A lone tryptophan sat at one edge of the binding site on general stress protein CsbD from Cyclobacteriaceae, beside helices and loops rich in aspartate and glutamate.

Target sequence: MQNKKTIKIENYQVTGDWGRQSSLLQEKFPELTDDDLEFEEGKEDELIRRLEVRLNKKHDEVVNIIRKSQLETI

Starting antibody Fv: VH: EVQLVQSGAEVKKPGSSVKVSCKASGGIFRNYGISWVRQAPGQGLEWMGGIILIYDTINYAQKFQGRVTITADESTSTAYMELSSLRSEDTAVYYCARRLVRRTSGEDDFVSWGQGTLVTVSS VL: NFMLTQPHSVSESPGKTVTISCTRSSGSISNYVKYWYQQRPGSAPTTVIYRVIRRPSGVPDRFSGSIDSSSNSASLTISGLKTEDEADYYCQSGGGRKAFEVFGGGTKLTVL

Modelled complex:
Amino acid sequence: MQNKKTIKIENYQVTGDWGRQSSLLQEKFPELTDDDLEFEEGKEDELIRRLEVRLNKKHDEVVNIIRKSQLETI
Amino acid sequence: EVQLVQSGAEVKKPGSSVKVSCKASGGIFRNYGISWVRQAPGQGLEWMGGIILIYDTINYAQKFQGRVTITADESTSTAYMELSSLRSEDTAVYYCARRLVRRTSGEDDFVSWGQGTLVTVSS
Amino acid sequence: NFMLTQPHSVSESPGKTVTISCTRSSGSISNYVKYWYQQRPGSAPTTVIYRVIRRPSGVPDRFSGSIDSSSNSASLTISGLKTEDEADYYCQSGGGRKAFEVFGGGTKLTVL
């Protein structure tokens, strides 16, 4: 298995239990719908861009919000 | 309080078509996706197709491709499913179901189901 | 495309706990699992779980949903079983923003 050479894409990569992570995101941002939080595996950048619009936030802010939800599910 | 009201039961002959309506109330119609699901006697739920107006998207299950047409009329908040070339195997209860796609005013985001429309295909 | 596989039937005694599985045949279940529905005879389905773990208002907290990524499956767990829980249960997974839906084959729950 390759693993560590996943380049820069790490900022866009969603890992762990997205079901729990997305539920935490909906608690914090109740305007989000299930549809807003779905994405095709490998197309995390589409999810990020959508959340930028839905939350009116910059790219790095959205990535940090997602990463925070990942840490909170540990 | 019912949010999806479907048209009444129909008896049809083989080879004909049926068009079932699904009138929505509550919420902003275009903020929802509408699916059509049928259930033959004693059988499970079978997805037929769906429409999401805000994404300009209609999709059909492969089994029904070419026989099913799904439309919506925003002015009446009504979705329609038409199934052509009916056969006795098409005898089923036909349901519409809606789920929230875009939230703008506190809408519920769990799936709501219509009451079902029995379509009986017989000579 | 993919299929969702459920056991055909499950049974358990009142007061006990049952778990109904829903296994996705290809692709990751984590990104797409949406809903569990209860259907009593002669009635339209009703939602008991959405967004994997959420309950609509009015659904008892003894209904819960979960995901097991290692088995690529979702589960509905019903604790404190009551005779009124006897029904058919369906899982559903969507295709995201494409208006595409997949239902499991359904599971008949018998409460003995």
């Amino acid at each position: 298995m390759q693993n560590k050479k996943t380049i820069k894409i790490e900022n866009y990569q969603v890992t762990g239990d997205w079901g729990r992570q997305s539920s935490l995101l909906q608690e914090k941002f109740p305007e989000l719908t299930d549809d807003d939080l779905e994405f095709e595996e490998g197309k995390e950048d589409e999810l990020i861009r959508r959340l930028e619009v839905r939350l009116n936030k910059k790219h790095d802010e959205v990535v940090n919000i997602i990463r925070k939800s990942q840490l909170e599910t540990i | 309080e019912v949010q999806l009201v479907q048209s009444g039961a129909e008896v049809k002959k083989p080879g004909s078509s049926v068009k079932v309506s699904c009138k929505a109330s509550g919420g902003i119609f275009r903020n929802y996706g509408i699916s059509w699901v049928r259930q033959a006697p004693g059988q499970g739920l079978e997805w037929m197709g769906g429409i999401i107006l805000i994404y300009d998207t209609i999709n059909y299950a492969q089994k029904f491709q070419g026989r099913v047409t799904i439309t919506a009329d925003e002015s009446t908040s009504t979705a329609y499913m038409e199934l052509s070339s009916l056969r006795s195997e098409d005898t089923a209860v036909y349901y519409c179901a809606r789920r929230l796609v875009r939230r703008t005013s506190g809408e519920d985001d769990f799936v709501s189901w219509g009451q079902g429309t029995l379509v009986t295909v017989s000579s | 495309n993919f299929m969702l596989t459920q056991p055909h039937s499950v049974s358990e005694s009142p007061g006990k706990t049952v778990t109904i599985s829903c296994t996705r045949s290809s692709g990751s279940i984590s990104n797409y699992v949406k809903y569990w529905y209860q259907q009593r005879p002669g009635s339209a389905p009703t939602t008991v779980i959405y967004r994997v773990i959420r309950r609509p208002s009015g659904v008892p907290d003894r209904f819960s949903g979960s995901i097991d990524s290692s088995s690529n499956s979702a589960s509905l767990t019903i604790s404190g079983l009551k005779t009124e829980d006897e029904a058919d249960y369906y899982c559903q997974s969507g295709g995201g923003r494409k208006a595409f839906e997949v239902f499991g084959g359904g599971t008949k729950l018998t409460v003995l």

All structures and binding changes described here were predicted by computation, and none was observed experimentally. Numbering is sequential along each chain; antibody residues are marked VH or VL, and unmarked residues are the target's. Each round was compared with the working design, initially the starting Fv.

## Round 1

VH Y55L + VL K34P + VL R97Y replaced a tyrosine grazing D35, a lysine hydrogen-bonded to the D34 backbone, and an arginine lying against D35 and R50. The variant was a far poorer predicted binder. It had no reliable pose, perhaps because two positive charges were withdrawn from an acidic site.

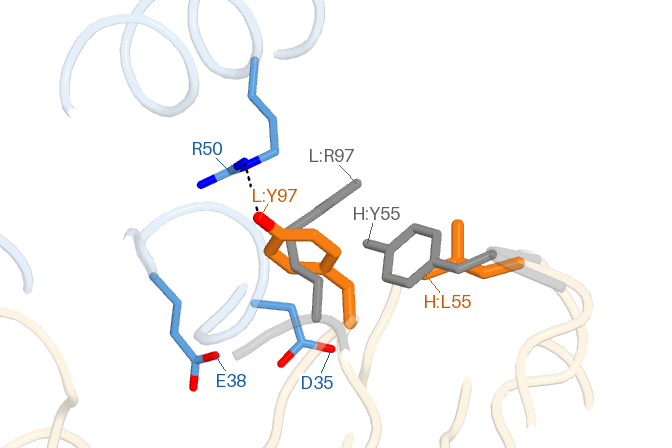
VL R97Y and VH Y55L near D35, E38 and R50, with old side chains gray, new ones orange and target residues blue. Each close-up shows one of several predicted models, with close polar atoms joined by dashes; a bond that most other predictions lack is treated as absent in the text.

## Round 2

VL S30T + VL K34Y altered a serine brushing W18 and G19 and the lysine bonded to D34. The pair was computed to be unfavorable. No dependable pose emerged; tyrosine may have suited the acidic surroundings less well than lysine.

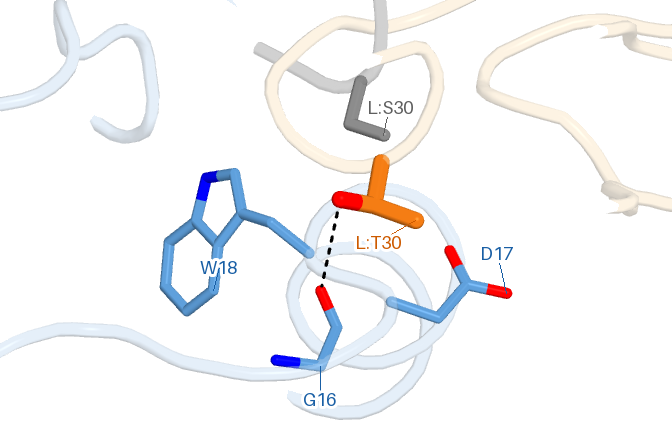
VL S30T near G16, D17 and W18.

## Round 3

VH R99A + VH R103L removed two arginines, the first salt-bridged to D35 and the second hydrogen-bonded to the P30 and L32 backbone. This was predicted to destabilize the complex greatly. The pose was uncertain, but neither new side chain could have donated hydrogen bonds.

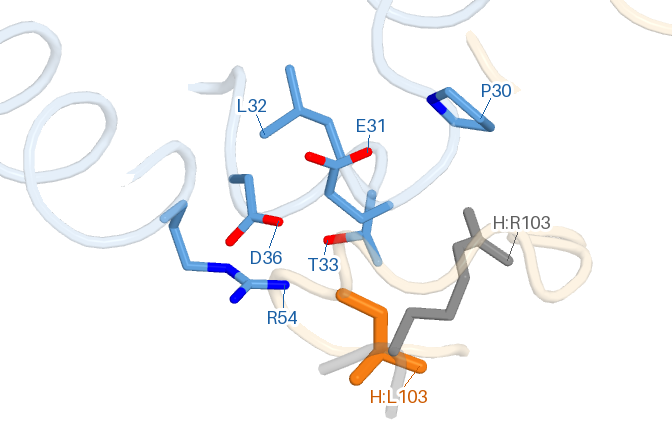
VH R103L overlaid on the earlier pose, near target residues P30 to T33.

## Round 4

VH R103T + VL K34E + VL I53L changed the arginine bonded to P30 and L32, the lysine at D34, and an isoleucine skimming S23. The result was far inferior by the score. It could not be placed reliably; threonine probably lacked arginine's reach, and glutamate may have repelled D34.

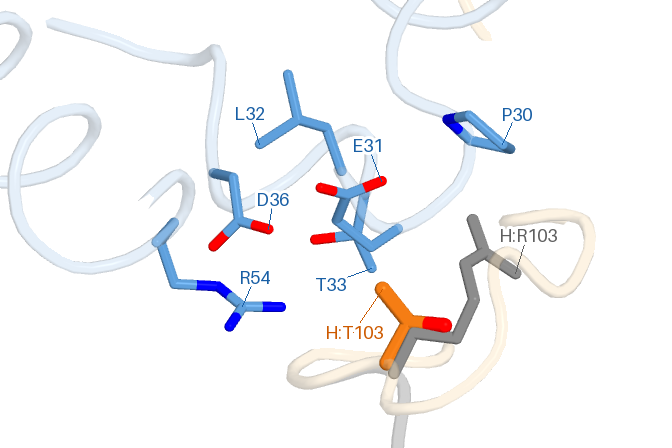
VH R103T overlaid on the earlier pose, near target residues P30 to T33.

## Round 5

VH D109L + VL K34Y replaced an aspartate close to the like-charged D34 and the lysine bonded to that residue. The substitutions were expected to reduce affinity. No clear pose resulted, and losing the lysine possibly outweighed any relief of repulsion.

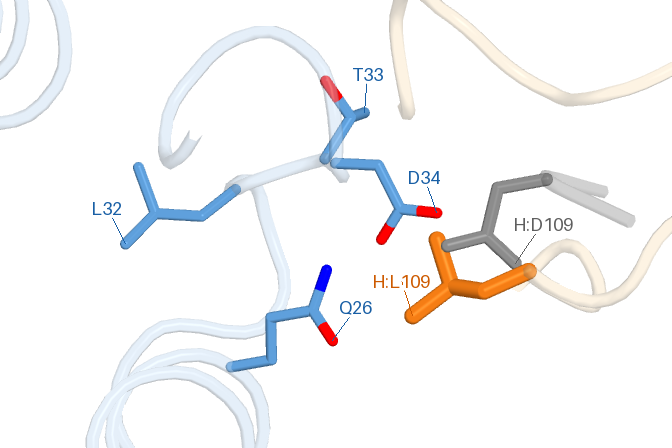
VH D109L near Q26, T33 and D34.

## Round 6

VL S30I + VL R54Q exchanged the serine near W18 and G19 and an arginine salt-bridged to E27. The variant was a far better predicted binder and became the working design. The isoleucine rested against F39, while the glutamine only grazed S23 and E27. Elsewhere, VL Y32 met W18, VL I67 met D17, and VL R51 gained a backbone hydrogen bond with S23. This broader contact plausibly outweighed the lost salt bridge, although neither substitution was tested alone.

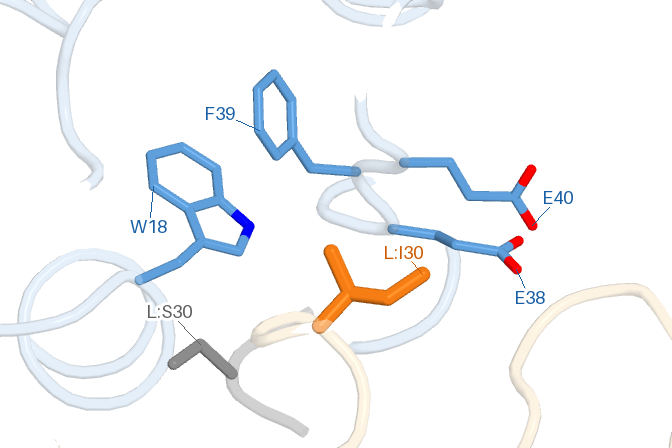
VL S30I near W18, E38 and F39.

## Round 7

VH L100H + VL R51V replaced a leucine against T33 and the arginine contacting S23 and Q26. The change was computed to be highly unfavorable. The geometry was unresolved, but valine may have been too short to reach Q26.

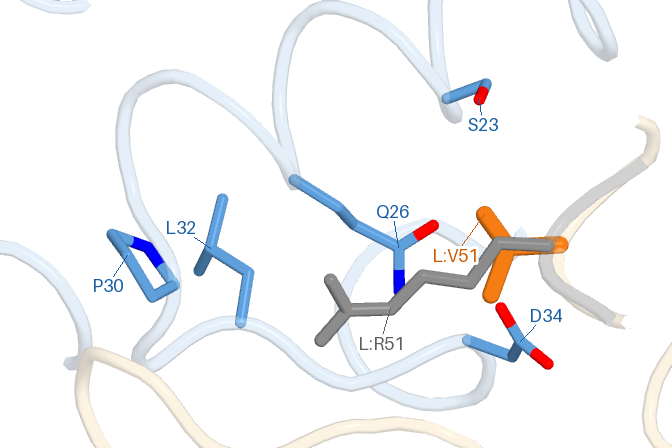
VL R51V superposed on the earlier pose, near S23, Q26 and L32.

## Round 8

VH V101H + VH R103S altered a valine that touched D35 and bonded to T33 through its backbone, and the arginine engaging P30 and E31. The pair was expected to reduce affinity sharply. No trustworthy pose remained; histidine may have crowded D35, and serine probably fell short of P30.

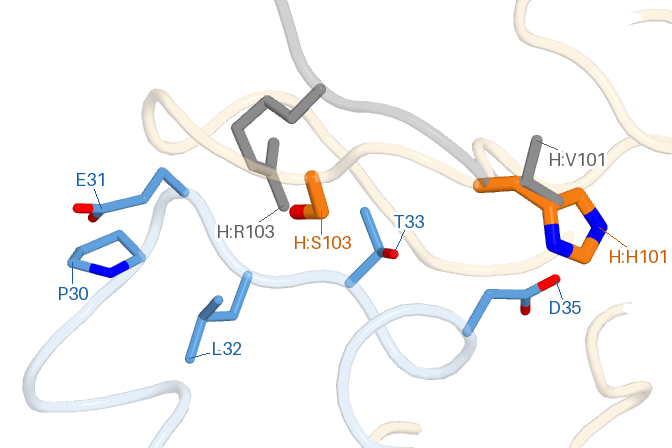
VH V101H and VH R103S superposed on the earlier pose, near P30, E31, T33 and D35.

## Round 9

VL R51D + VL V52Q changed the arginine at S23 and Q26 and a valine against G19. The variant was much inferior by the score. Its placement was uncertain, conceivably because a carboxylate now faced an already acidic surface.

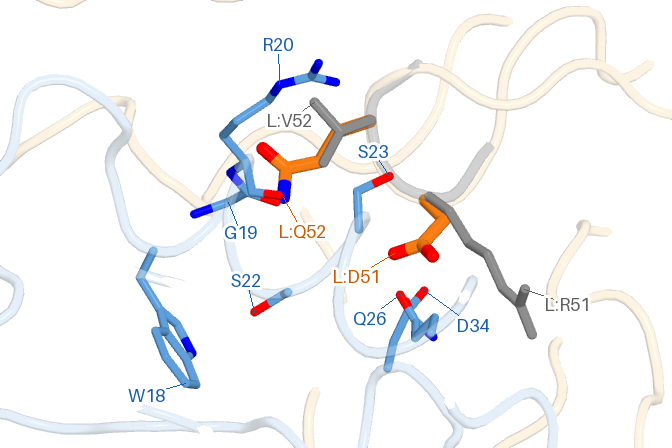
VL R51D and VL V52Q overlaid on the earlier pose, near G19, S23, Q26 and D34.

## Round 10

VL I29A + VL Y35H replaced an isoleucine against W18 and a tyrosine hydrogen-bonded to D34. Together they were predicted to destabilize the complex severely. No pose was reliable, though the shorter histidine may have missed D34.

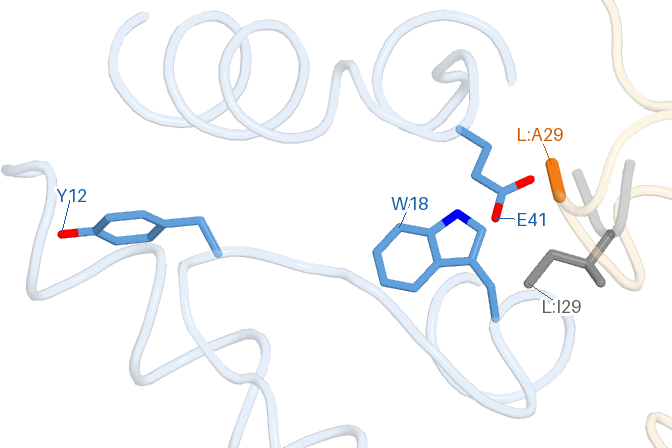
VL I29A near Y12, W18 and E41.

## Round 11

VH R102Y + VL I30S exchanged an arginine lying against the target's like-charged R54 and the isoleucine on F39. This gave a much poorer predicted binder. Without a credible pose, the contacts could not explain the loss.

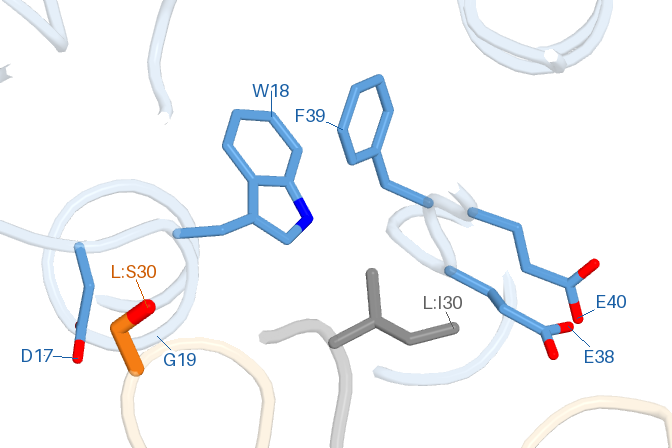
VL I30S superposed on the earlier pose, near W18, E38 and F39.

## Round 12

VL I29S + VL I30S replaced the neighboring isoleucines on W18 and F39. The pair was computed to be favorable and was carried forward. VL S29 touched both aromatic residues and hydrogen-bonded to E41, while VL S30 lay against E38 and bonded to the F39 backbone. VL R51 traded its bond with S23 for one to the L32 backbone. Two small polar residues apparently let the loop exchange hydrophobic bulk for hydrogen bonds.

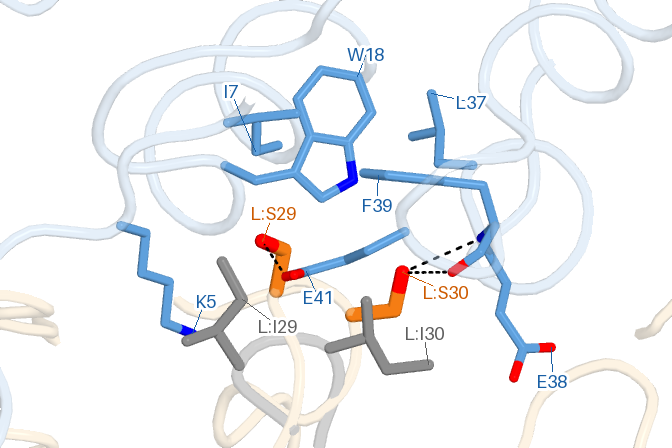
VL I29S and VL I30S near W18, E38, F39 and E41.

## Round 13

VL Y32F + VL R97K altered a tyrosine touching G19 and hydrogen-bonded to S22, and an arginine against R50 whose backbone bonded to E38. The variant was inferior by the score. Phenylalanine contacted W18 and G19 but lacked the hydroxyl for S22, and lysine kept only the like-charge proximity to R50. Either lost hydrogen bond could have contributed.

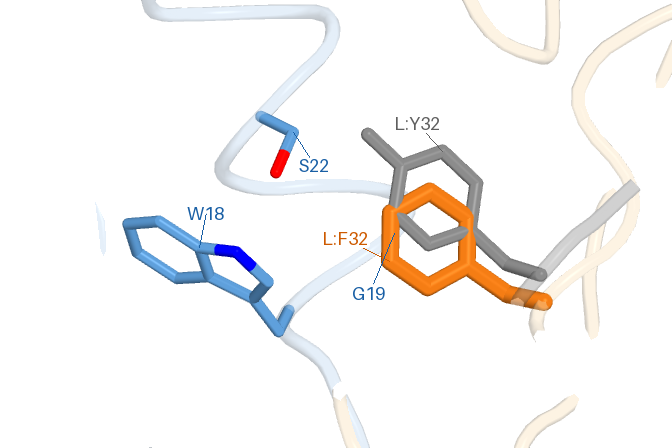
VL Y32F near W18, G19 and S22.

## Round 14

VH R103D + VL Q54V replaced the arginine bonded to the P30 and E31 backbone and a glutamine brushing Q26 and E27. This was expected to reduce affinity greatly. Aspartate still touched E31 but made neither bond, and valine found no lasting contact. Swapping a hydrogen-bond donor for a negative charge beside E31 was the likelier cause.

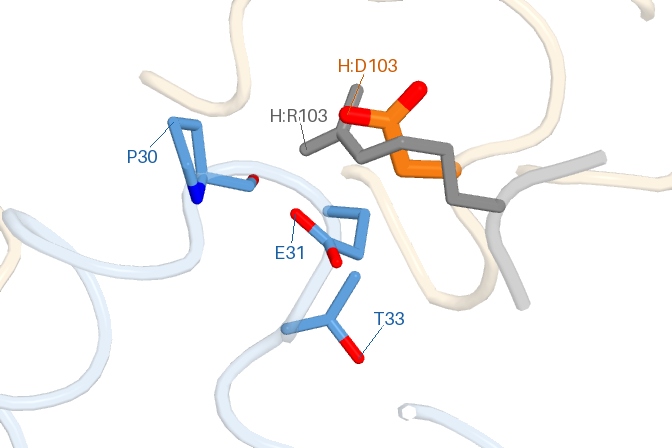
VH R103D near P30, E31 and T33.

## Round 15

VL R51N + VL K98V removed an arginine bonded to the backbone of Q26, P30 and L32, and a lysine salt-bridged to E40. The combination was computed to be strongly unfavorable. No settled pose was found; asparagine presumably could not span those carbonyls, and valine offered E40 no charge.

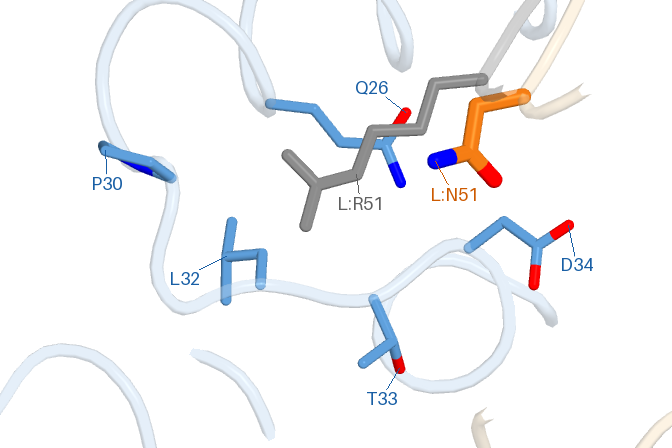
VL R51N near Q26, P30 and L32.

## Round 16

VL G95F + VL G96S + VL F100Y changed two glycines in glancing contact with E38, the second also with D35, and a phenylalanine with no consistent partner. The set was predicted to stabilize the complex and entered the working design. VL F95 leaned on E38, the VL S96 backbone bonded to it, and VL Y100 remained unengaged. VH Y55 gained a hydrogen bond to D35 as VH R99 lost its salt bridge there. Replacing the glycines may have stiffened the loop and added packing, though no substitution was isolated.

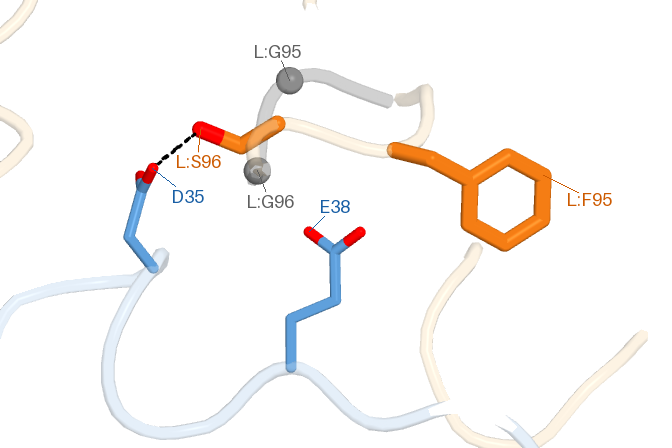
VL G96S and VL G95F near D35 and E38.

## Round 17

VL K34R + VL I53F enlarged the lysine against D34 and an isoleucine skimming S23 and E27. The variant was a far poorer predicted binder. Arginine added a salt bridge to E38 and phenylalanine met R20 and S23, but VL F95 lost its contact with E38. Competition for E38 was possible, yet the contacts did not explain so large a loss.

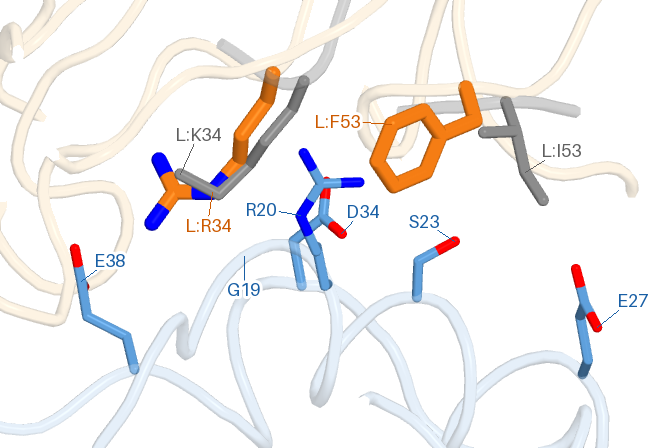
VL I53F and VL K34R near R20, S23, D34 and E38.

## Round 18

VH I58T + VL Q54R + VL S96G changed an isoleucine without a steady contact, the glutamine near Q26 and E27, and the serine bonded to E38. The result was roughly equivalent by the score and was not kept. Threonine remained unengaged, arginine regained the E27 salt bridge, and glycine retained the backbone bond. Salt bridges also joined VH R99 to D35 and VL K34 to E38, suggesting that extra ion pairs brought little net benefit.

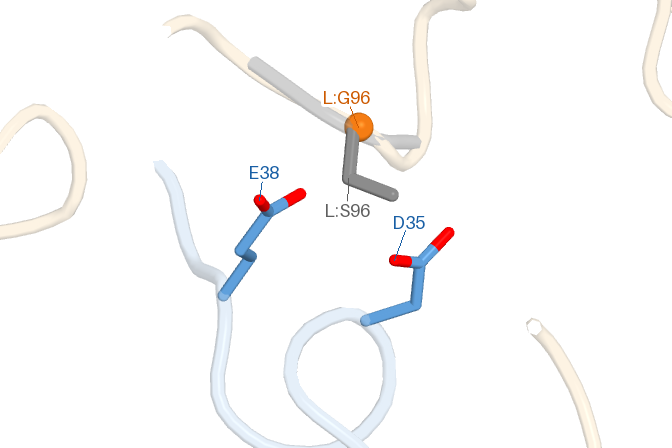
VL S96G near D35 and E38.

## The final design and what the predictions favored

The best design came from round 16 and was a far better predicted binder than the start, with moderate confidence in its modelled interface. It carried VL I29S + VL R54Q + VL G95F + VL G96S + VL F100Y. VL position 30 had returned to serine, and VH was unchanged.

Final sequence: VH: EVQLVQSGAEVKKPGSSVKVSCKASGGIFRNYGISWVRQAPGQGLEWMGGIILIYDTINYAQKFQGRVTITADESTSTAYMELSSLRSEDTAVYYCARRLVRRTSGEDDFVSWGQGTLVTVSS VL: NFMLTQPHSVSESPGKTVTISCTRSSGSSSNYVKYWYQQRPGSAPTTVIYRVIQRPSGVPDRFSGSIDSSSNSASLTISGLKTEDEADYYCQSGFSRKAYEVFGGGTKLTVL

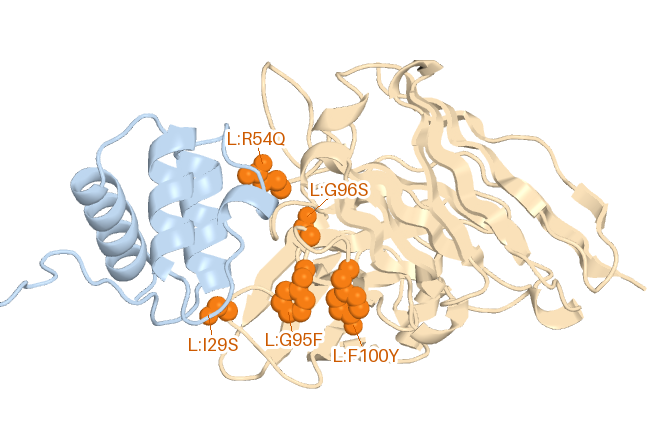
The whole final complex, with the target pale blue, the binder pale orange and side chains differing from the start as orange spheres.

Because substitutions always came in groups, preferences at single positions remained inferences. The predictions favored long hydrogen-bond donors, VH R103 and VL R51, reaching the target backbone from P30 to L32, with VH L100 and VH V101 alongside at T33. They also favored hydroxyl groups: VL Y32 for S22, VL Y35 for D34, VH Y55 for D35, and the paired VL S29 and VL S30 for E41 and F39. VL F95, VL S96 and VL R97 held E38 through packing and backbone bonds, while VL K34 lay against D34 and VL K98 paired with E40.

The predictions argued against shortening VH R103 or VL R51, introducing carboxylates against this acidic surface, or replacing VL K34, even with arginine. Overall, they favored backbone hydrogen bonds and close packing over simply accumulating salt bridges.